Q: What are the target and the starting design, and how do they sit together?

The target is UDP-4-amino-4,6-dideoxy-N-acetyl-beta-L-altrosamine N-acetyltransferase from Acinetobacter baumannii: MLDQKNAQLRLLGHDDLEMVLQWRNHDDIRKWMDNSDIITLSDHFAWFERNKNRTDRLFYIFEYQQQPQGYISFVMIPNSTAYEWGFYIKPDAEKGMGQLLGNIALNHAFNKLGLEKGFGQVLSFN

The starting design is a 63-residue minibinder: MPRPRVRLTIRADGKTSEYDFESMEAASQFFEAEAKKSPDILGKFFFEKPEAPAFQKLLARFQ

Predicted structure:
């Protein structure tokens, strides 16, 4: 049984990039992305270098009991008080991790970042 | 005319559709009906902070 007290977000670091890329390139995750092509490791590192110091987007690793379970981004919508978030759970994660991440993301956006509007996403998969 | 409080974008079966609702409750009922028709479905809900508790409840129903 999943307990929110064991869930946390930490900033994405360089050492996370290979792991996150393996998740991102999995067929079940790629198909829902705006760009569903395979991303190379080289492009993924270049993306991180371009974005790691930007203040209009934040990238996190979602952990449960200090184990990485997923990835989440918050990207500010220009000329708006809203964030668009995107997230994915690692393949083979325990059922319910996506819901838990979504709940943590809402709390972070509205209570930590002080935002008033946002995007949430819900997958229905058989 | 009141501004819609929730915008729902649905991706299913290679199609994308967009809908406006006055509440998260209405949006989630609509999404649940669509999910019965297309089991592999993604809903993106754009909403304001007052709608967040209802969205959290929706997450519990779908993972």

A: The binder's third strand pairs with the target strand running from G118 to S124, while its second helix lies against target L106, F110 and V122. All structures here are computed, and each change in binding reflects how a prediction model rates that variant's interface, not a measurement.

Q: The first step is D40E, in the binder's third strand, where the aspartate rests on target F125. What happens?

A: Predicted binding is improved, and this becomes the baseline. E40 keeps F125, adds target W32 and forms a salt bridge with target K31. The extra reach probably helps.

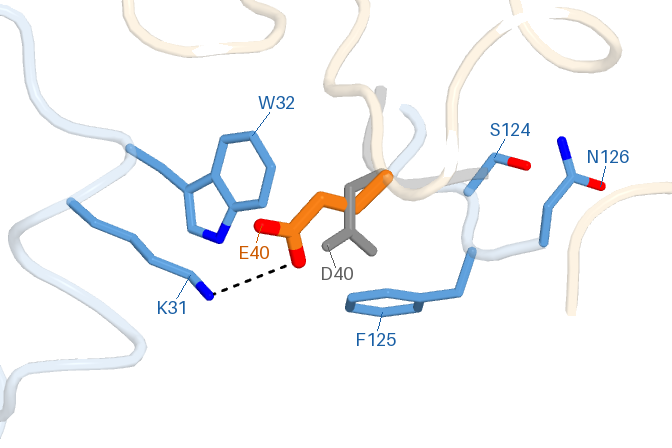
D40E near target K31, W32 and F125, with the old side chain gray, the new one orange and target residues blue. Throughout, dashed lines are the polar contacts of just the one model drawn; the text counts only contacts that most of the models share.

Q: Next come R11K and F46T. R11, in the first strand, touches target W32 and hydrogen-bonds to the backbone of target K31; F46, in the third, lies against target W85.

A: The calculation strongly disfavors the pair, finding no reliable pose. Losing the aromatic ring may be costly, but this step cannot separate the mutations.

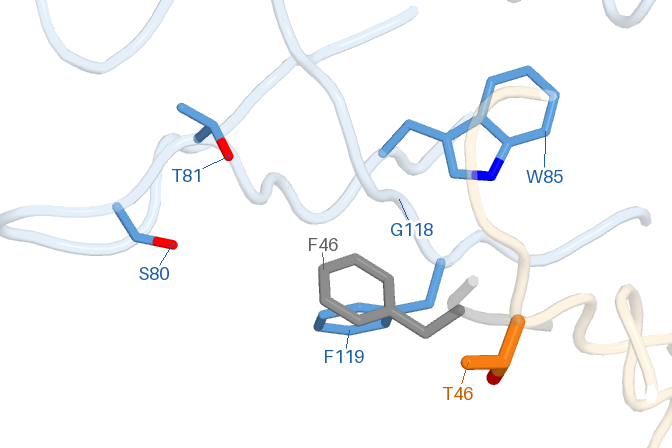
F46T with target W85, G118 and F119.

Q: What about F46P with E48D? F46 meets target W85, while E48 only grazes target E116 and K117.

A: This variant is far less likely to bind, by the model, and has no dependable placement. Proline removes the ring and a backbone NH, which could disturb the pairing strand.

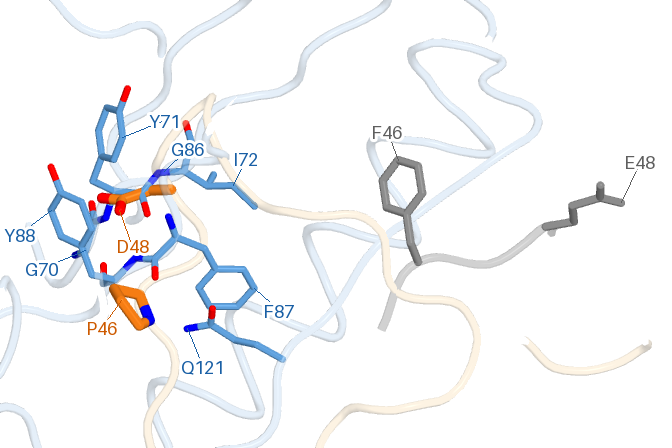
F46P and E48D laid onto the earlier pose, with target Y71, F87 and Y88.

Q: And E40D with Q56M? E40 contacts target K31, W32 and F125; Q56, in the second helix, hydrogen-bonds to target N103 and touches L106.

A: Predicted binding is sharply reduced. Both positions keep their packing, but the salt bridge and hydrogen bond disappear, as does binder F46's contact with target W85. Shortening position 40 undoes the earlier gain, and methionine may add to the cost.

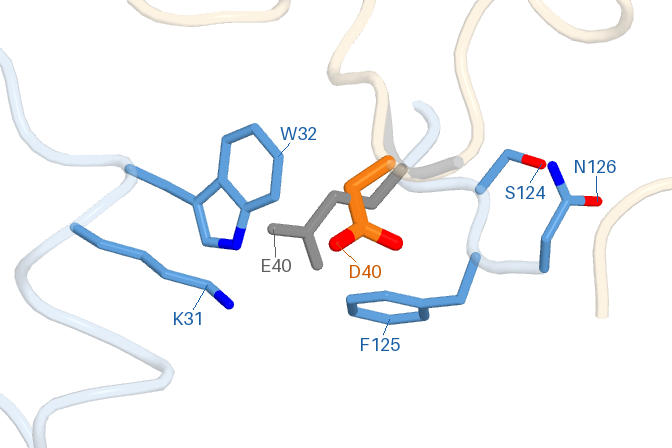
E40D beside target K31, W32 and F125.

Q: Suppose R11K is paired with E48D. R11 meets target K31 and W32, and E48 brushes target E116 and K117.

A: The calculation favors this, and both mutations join E40 in the baseline. K11 keeps W32 and trades the backbone hydrogen bond for a salt bridge with target D34; D48 forms one with target K117. Better charge pairing may contribute, though neither mutation is isolated. Their success here points to position 46 in the earlier failures.

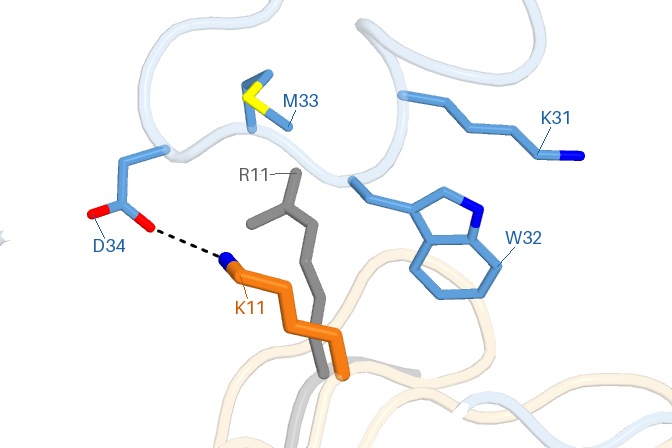
R11K near target K31, W32 and D34.

Q: How does A52P fare? That alanine, in the second helix, sits against target F110.

A: It is predicted to destabilize the complex severely, leaving no trustworthy pose. Proline may distort the helix where it approaches the target closely.

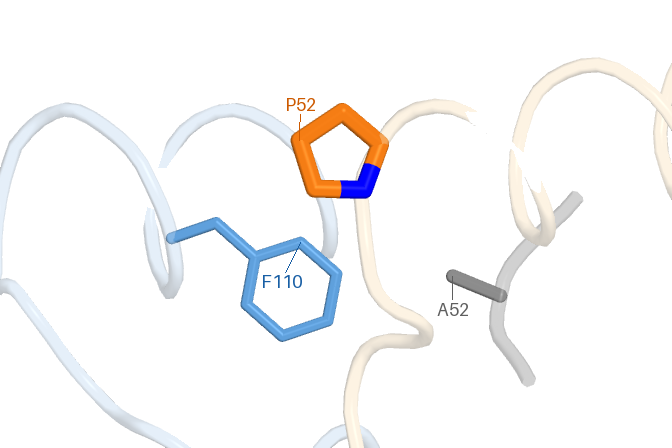
A52P laid onto the earlier pose, beside target F110.

Q: Now F31E and E40Y. F31, in the first helix, touches target V122, and E40 meets target K31, W32 and F125.

A: Predicted binding falls steeply, and the model cannot place the binder with confidence. A charge probably suits the nonpolar V122 patch poorly, though the bulky tyrosine could also matter.

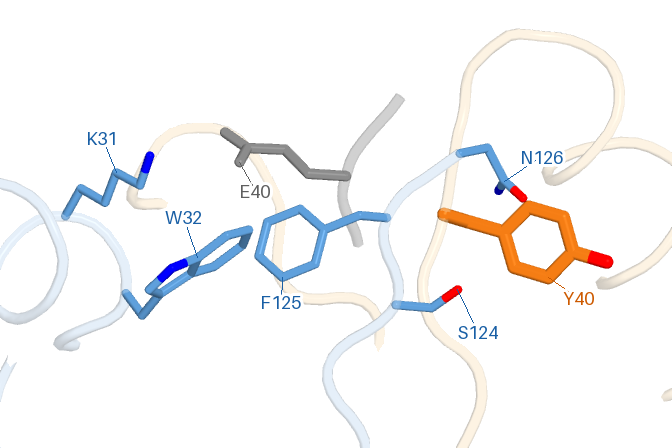
E40Y laid onto the earlier pose, near target K31, W32 and F125.

Q: What of F55K and L59I, both in the second helix? F55 covers target L106, G120 and V122, while L59 touches target Q99.

A: The pair is heavily disfavored by the calculation, with no convincing pose. Lysine would bury a charge in a hydrophobic patch, and beta-branched isoleucine suits a helix less well than leucine. Either could contribute.

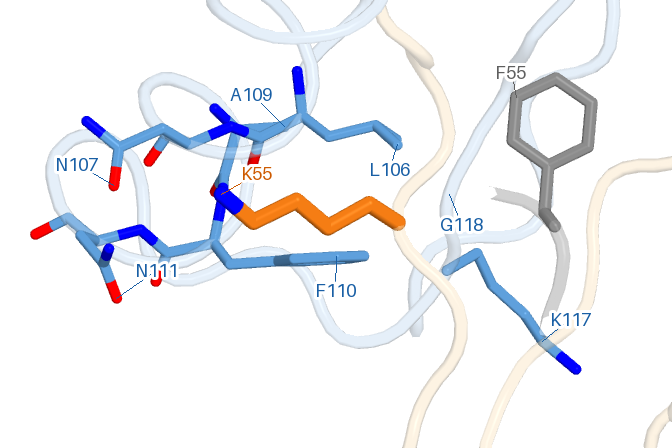
F55K laid onto the earlier pose, with target L106, F110 and G118.

Q: Take P39G with F62I. P39, in a loop, makes a backbone hydrogen bond with target N126; F62, late in the second helix, lies on target V122 and S124.

A: Binding becomes much less likely, by the model, and the binder shifts. G39 keeps the backbone bond, but I62 touches target S73 instead. Binder K11 loses target D34, and binder L42 loses target Q121. A looser loop or the missing ring may unseat the design.

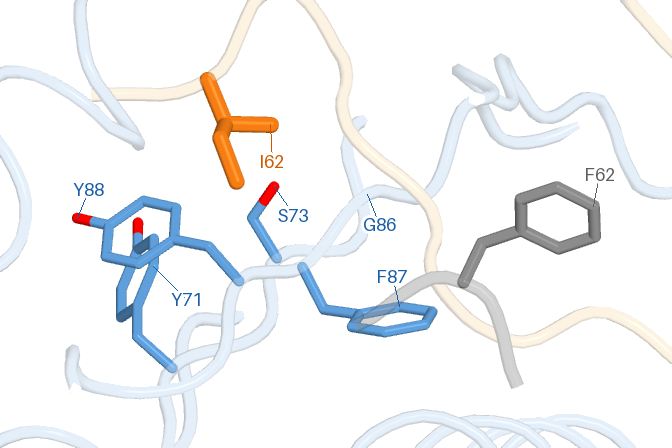
F62I with the old binder laid onto the new pose, near target Y71, S73 and F87.

Q: And F46L with F47Y? F46 contacts target Y83, W85 and F119; F47 touches target L106, G118 and F119 and pairs with the G118 backbone.

A: Together they are predicted to destabilize the complex greatly. L46 meets target K117 and F119 but loses Y83 and W85, while Y47 keeps the old contacts. Lost aromatic packing is plausible, as is a poorly accommodated hydroxyl.

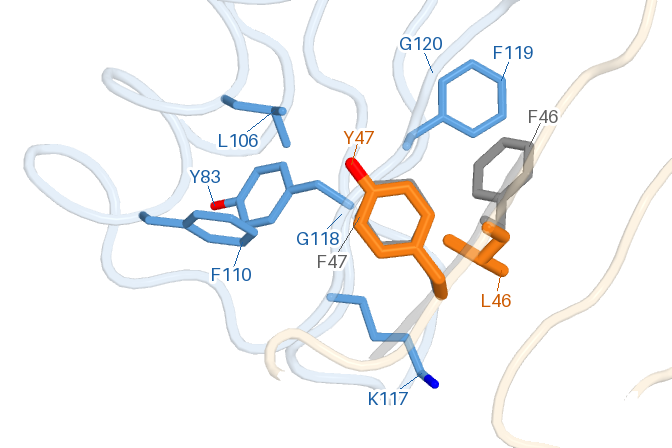
F47Y and F46L with target Y83, L106, G118 and F119.

Q: What does A35H do? This first-helix alanine has a backbone hydrogen bond with target N126.

A: Predicted binding is reduced. H35 hydrogen-bonds to target S124 and lies against S124, F125 and N126, but the original bond is gone. The added contacts do not explain the decline; crowding is one possibility.

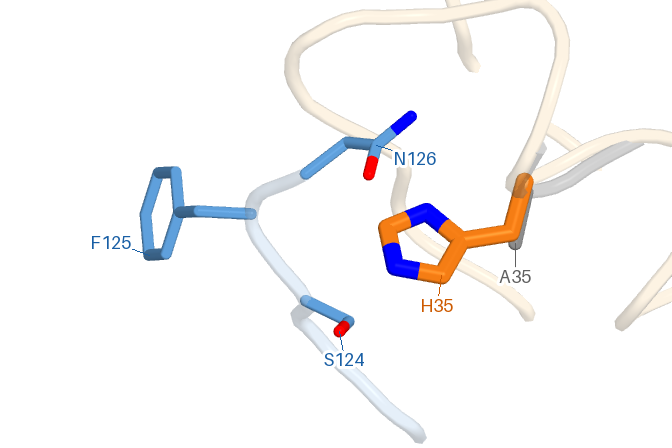
A35H beside target S124, F125 and N126.

Q: Consider K11R with Q56H. K11 touches target W32 and pairs with D34, while Q56 rests on target L106.

A: The calculation disfavors them. R11 keeps W32 and swaps the salt bridge for a hydrogen bond to the target K31 backbone. H56 bonds to target N103 but leaves L106. The new bonds apparently fail to repay what is lost.

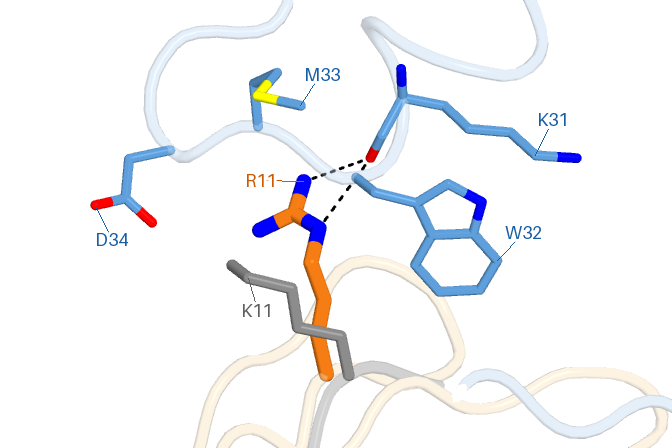
K11R near target K31, W32 and D34.

Q: How about K44L and F45V, in the pairing strand? K44 touches target F119; F45 lies on target V122 and bonds to the G120 backbone.

A: The model finds this variant far less likely to bind and settles on no reliable pose. Valine suits strands, but may be too small to replace the ring. The role of K44L is unresolved.

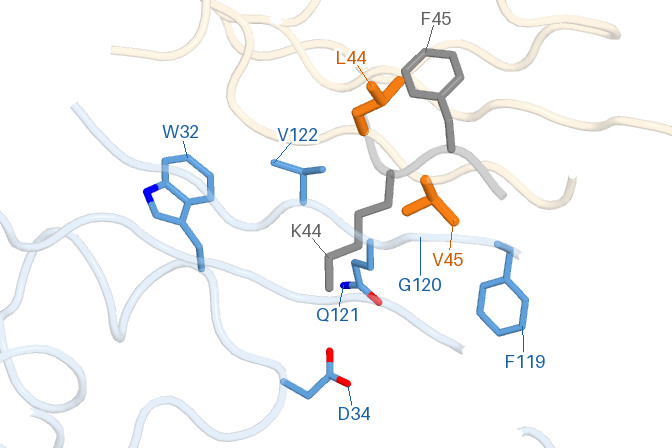
F45V and K44L with target F119, G120, Q121 and V122.

Q: Then K11I and E40M? Both old residues touch target W32; K11 pairs with target D34, and E40 meets target K31 and F125.

A: Predicted binding is essentially unchanged, and the baseline stays. Both salt bridges vanish, along with binder L42's contact with target Q121, yet I11 keeps W32 and M40 keeps W32 and F125. Hydrophobic packing may compensate, so neither charge seems essential.

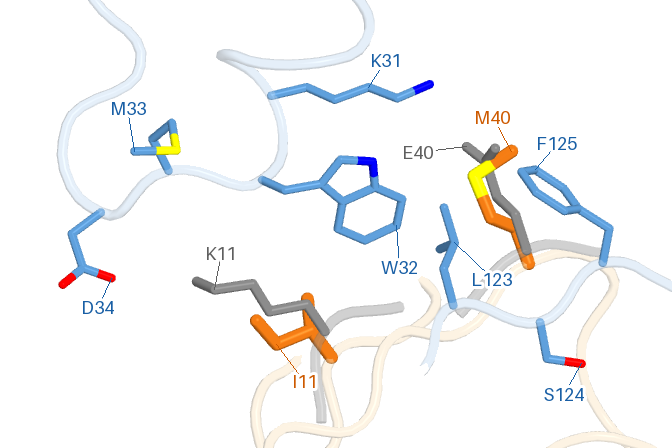
E40M and K11I with target K31, W32, D34 and F125.

Q: What follows from E40S with F47Y? E40 contacts target K31, W32 and F125, and F47 meets target L106, G118 and F119.

A: Predicted binding is greatly reduced. S40 retains packing without the salt bridge, and Y47 retains its contacts. Since methionine is tolerated at 40, serine's shortness may matter more than its neutrality. F47Y appears in two poor variants, but never alone.

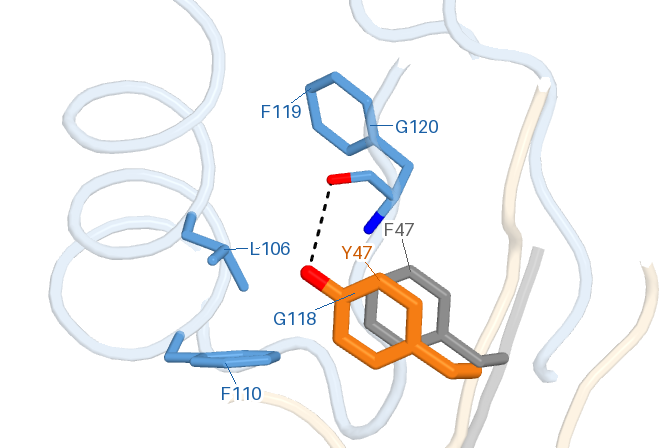
F47Y with target L106, F110, G118 and F119.

Q: And F45Y with F55L? F45 pairs with the target G120 backbone and touches V122; F55 covers target L106, G120 and V122.

A: They are strongly disfavored by the calculation. Y45 keeps its contacts and adds packing against G120, but L55 leaves V122 and scarcely reaches L106 and G120. Binder F31 gains target S124, while binder L59 loses target Q99. Leucine may underfill the patch, or the tyrosine hydroxyl may intrude.

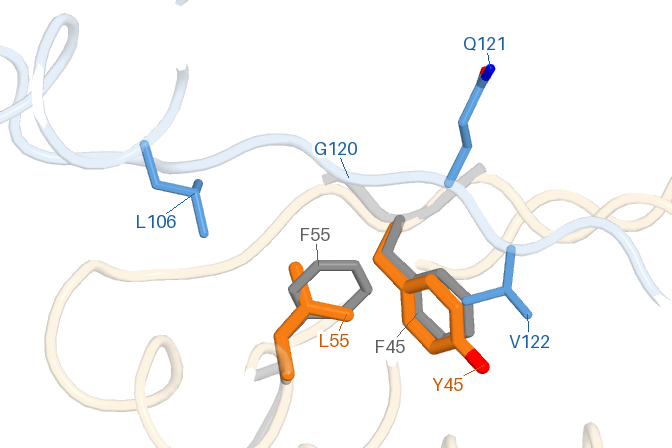
F45Y and F55L with target L106, G120 and V122.

Q: Which design comes out best?

A: The one carrying R11K, D40E and E48D, whose predicted binding is much improved over the start, with a confidently modelled interface: MPRPRVRLTIKADGKTSEYDFESMEAASQFFEAEAKKSPEILGKFFFDKPEAPAFQKLLARFQ

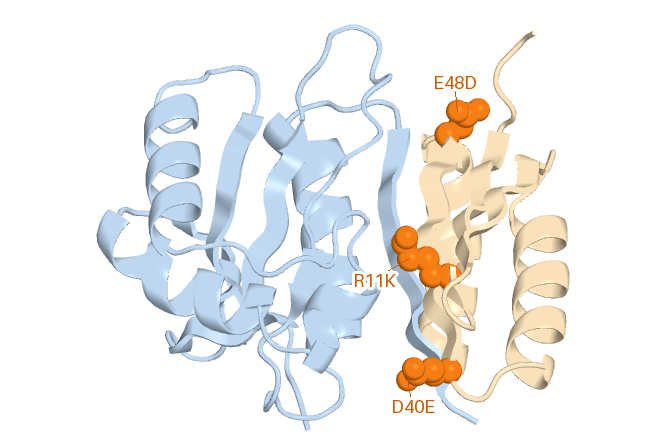
The final complex, with the target pale blue, the binder pale orange and the side chains that differ from the start as orange spheres.

Q: So what does this target want from a binder?

A: The predictions favor a strand whose backbone, at binder positions 41, 43, 45 and 47, pairs with target S124, V122, G120 and G118. They favor phenylalanines around it: binder 31, 45, 55 and 62 on target V122, 47 and 55 on target L106, and 46 on target Y83, W85 and F119. That evidence comes from paired mutations, so individual contributions remain uncertain.

At the edges, they favor a long, flexible side chain at binder 40, against target W32 and F125, and lysine at 11 with aspartate at 48, facing target D34 and K117. Isoleucine at 11 with methionine at 40 does about as well. Alanine is preferred to the replacements tried at 35 and 52. Avoid proline in the pairing strand or contact helix, charges on the hydrophobic patch, and shrinking or hydroxylating the central rings.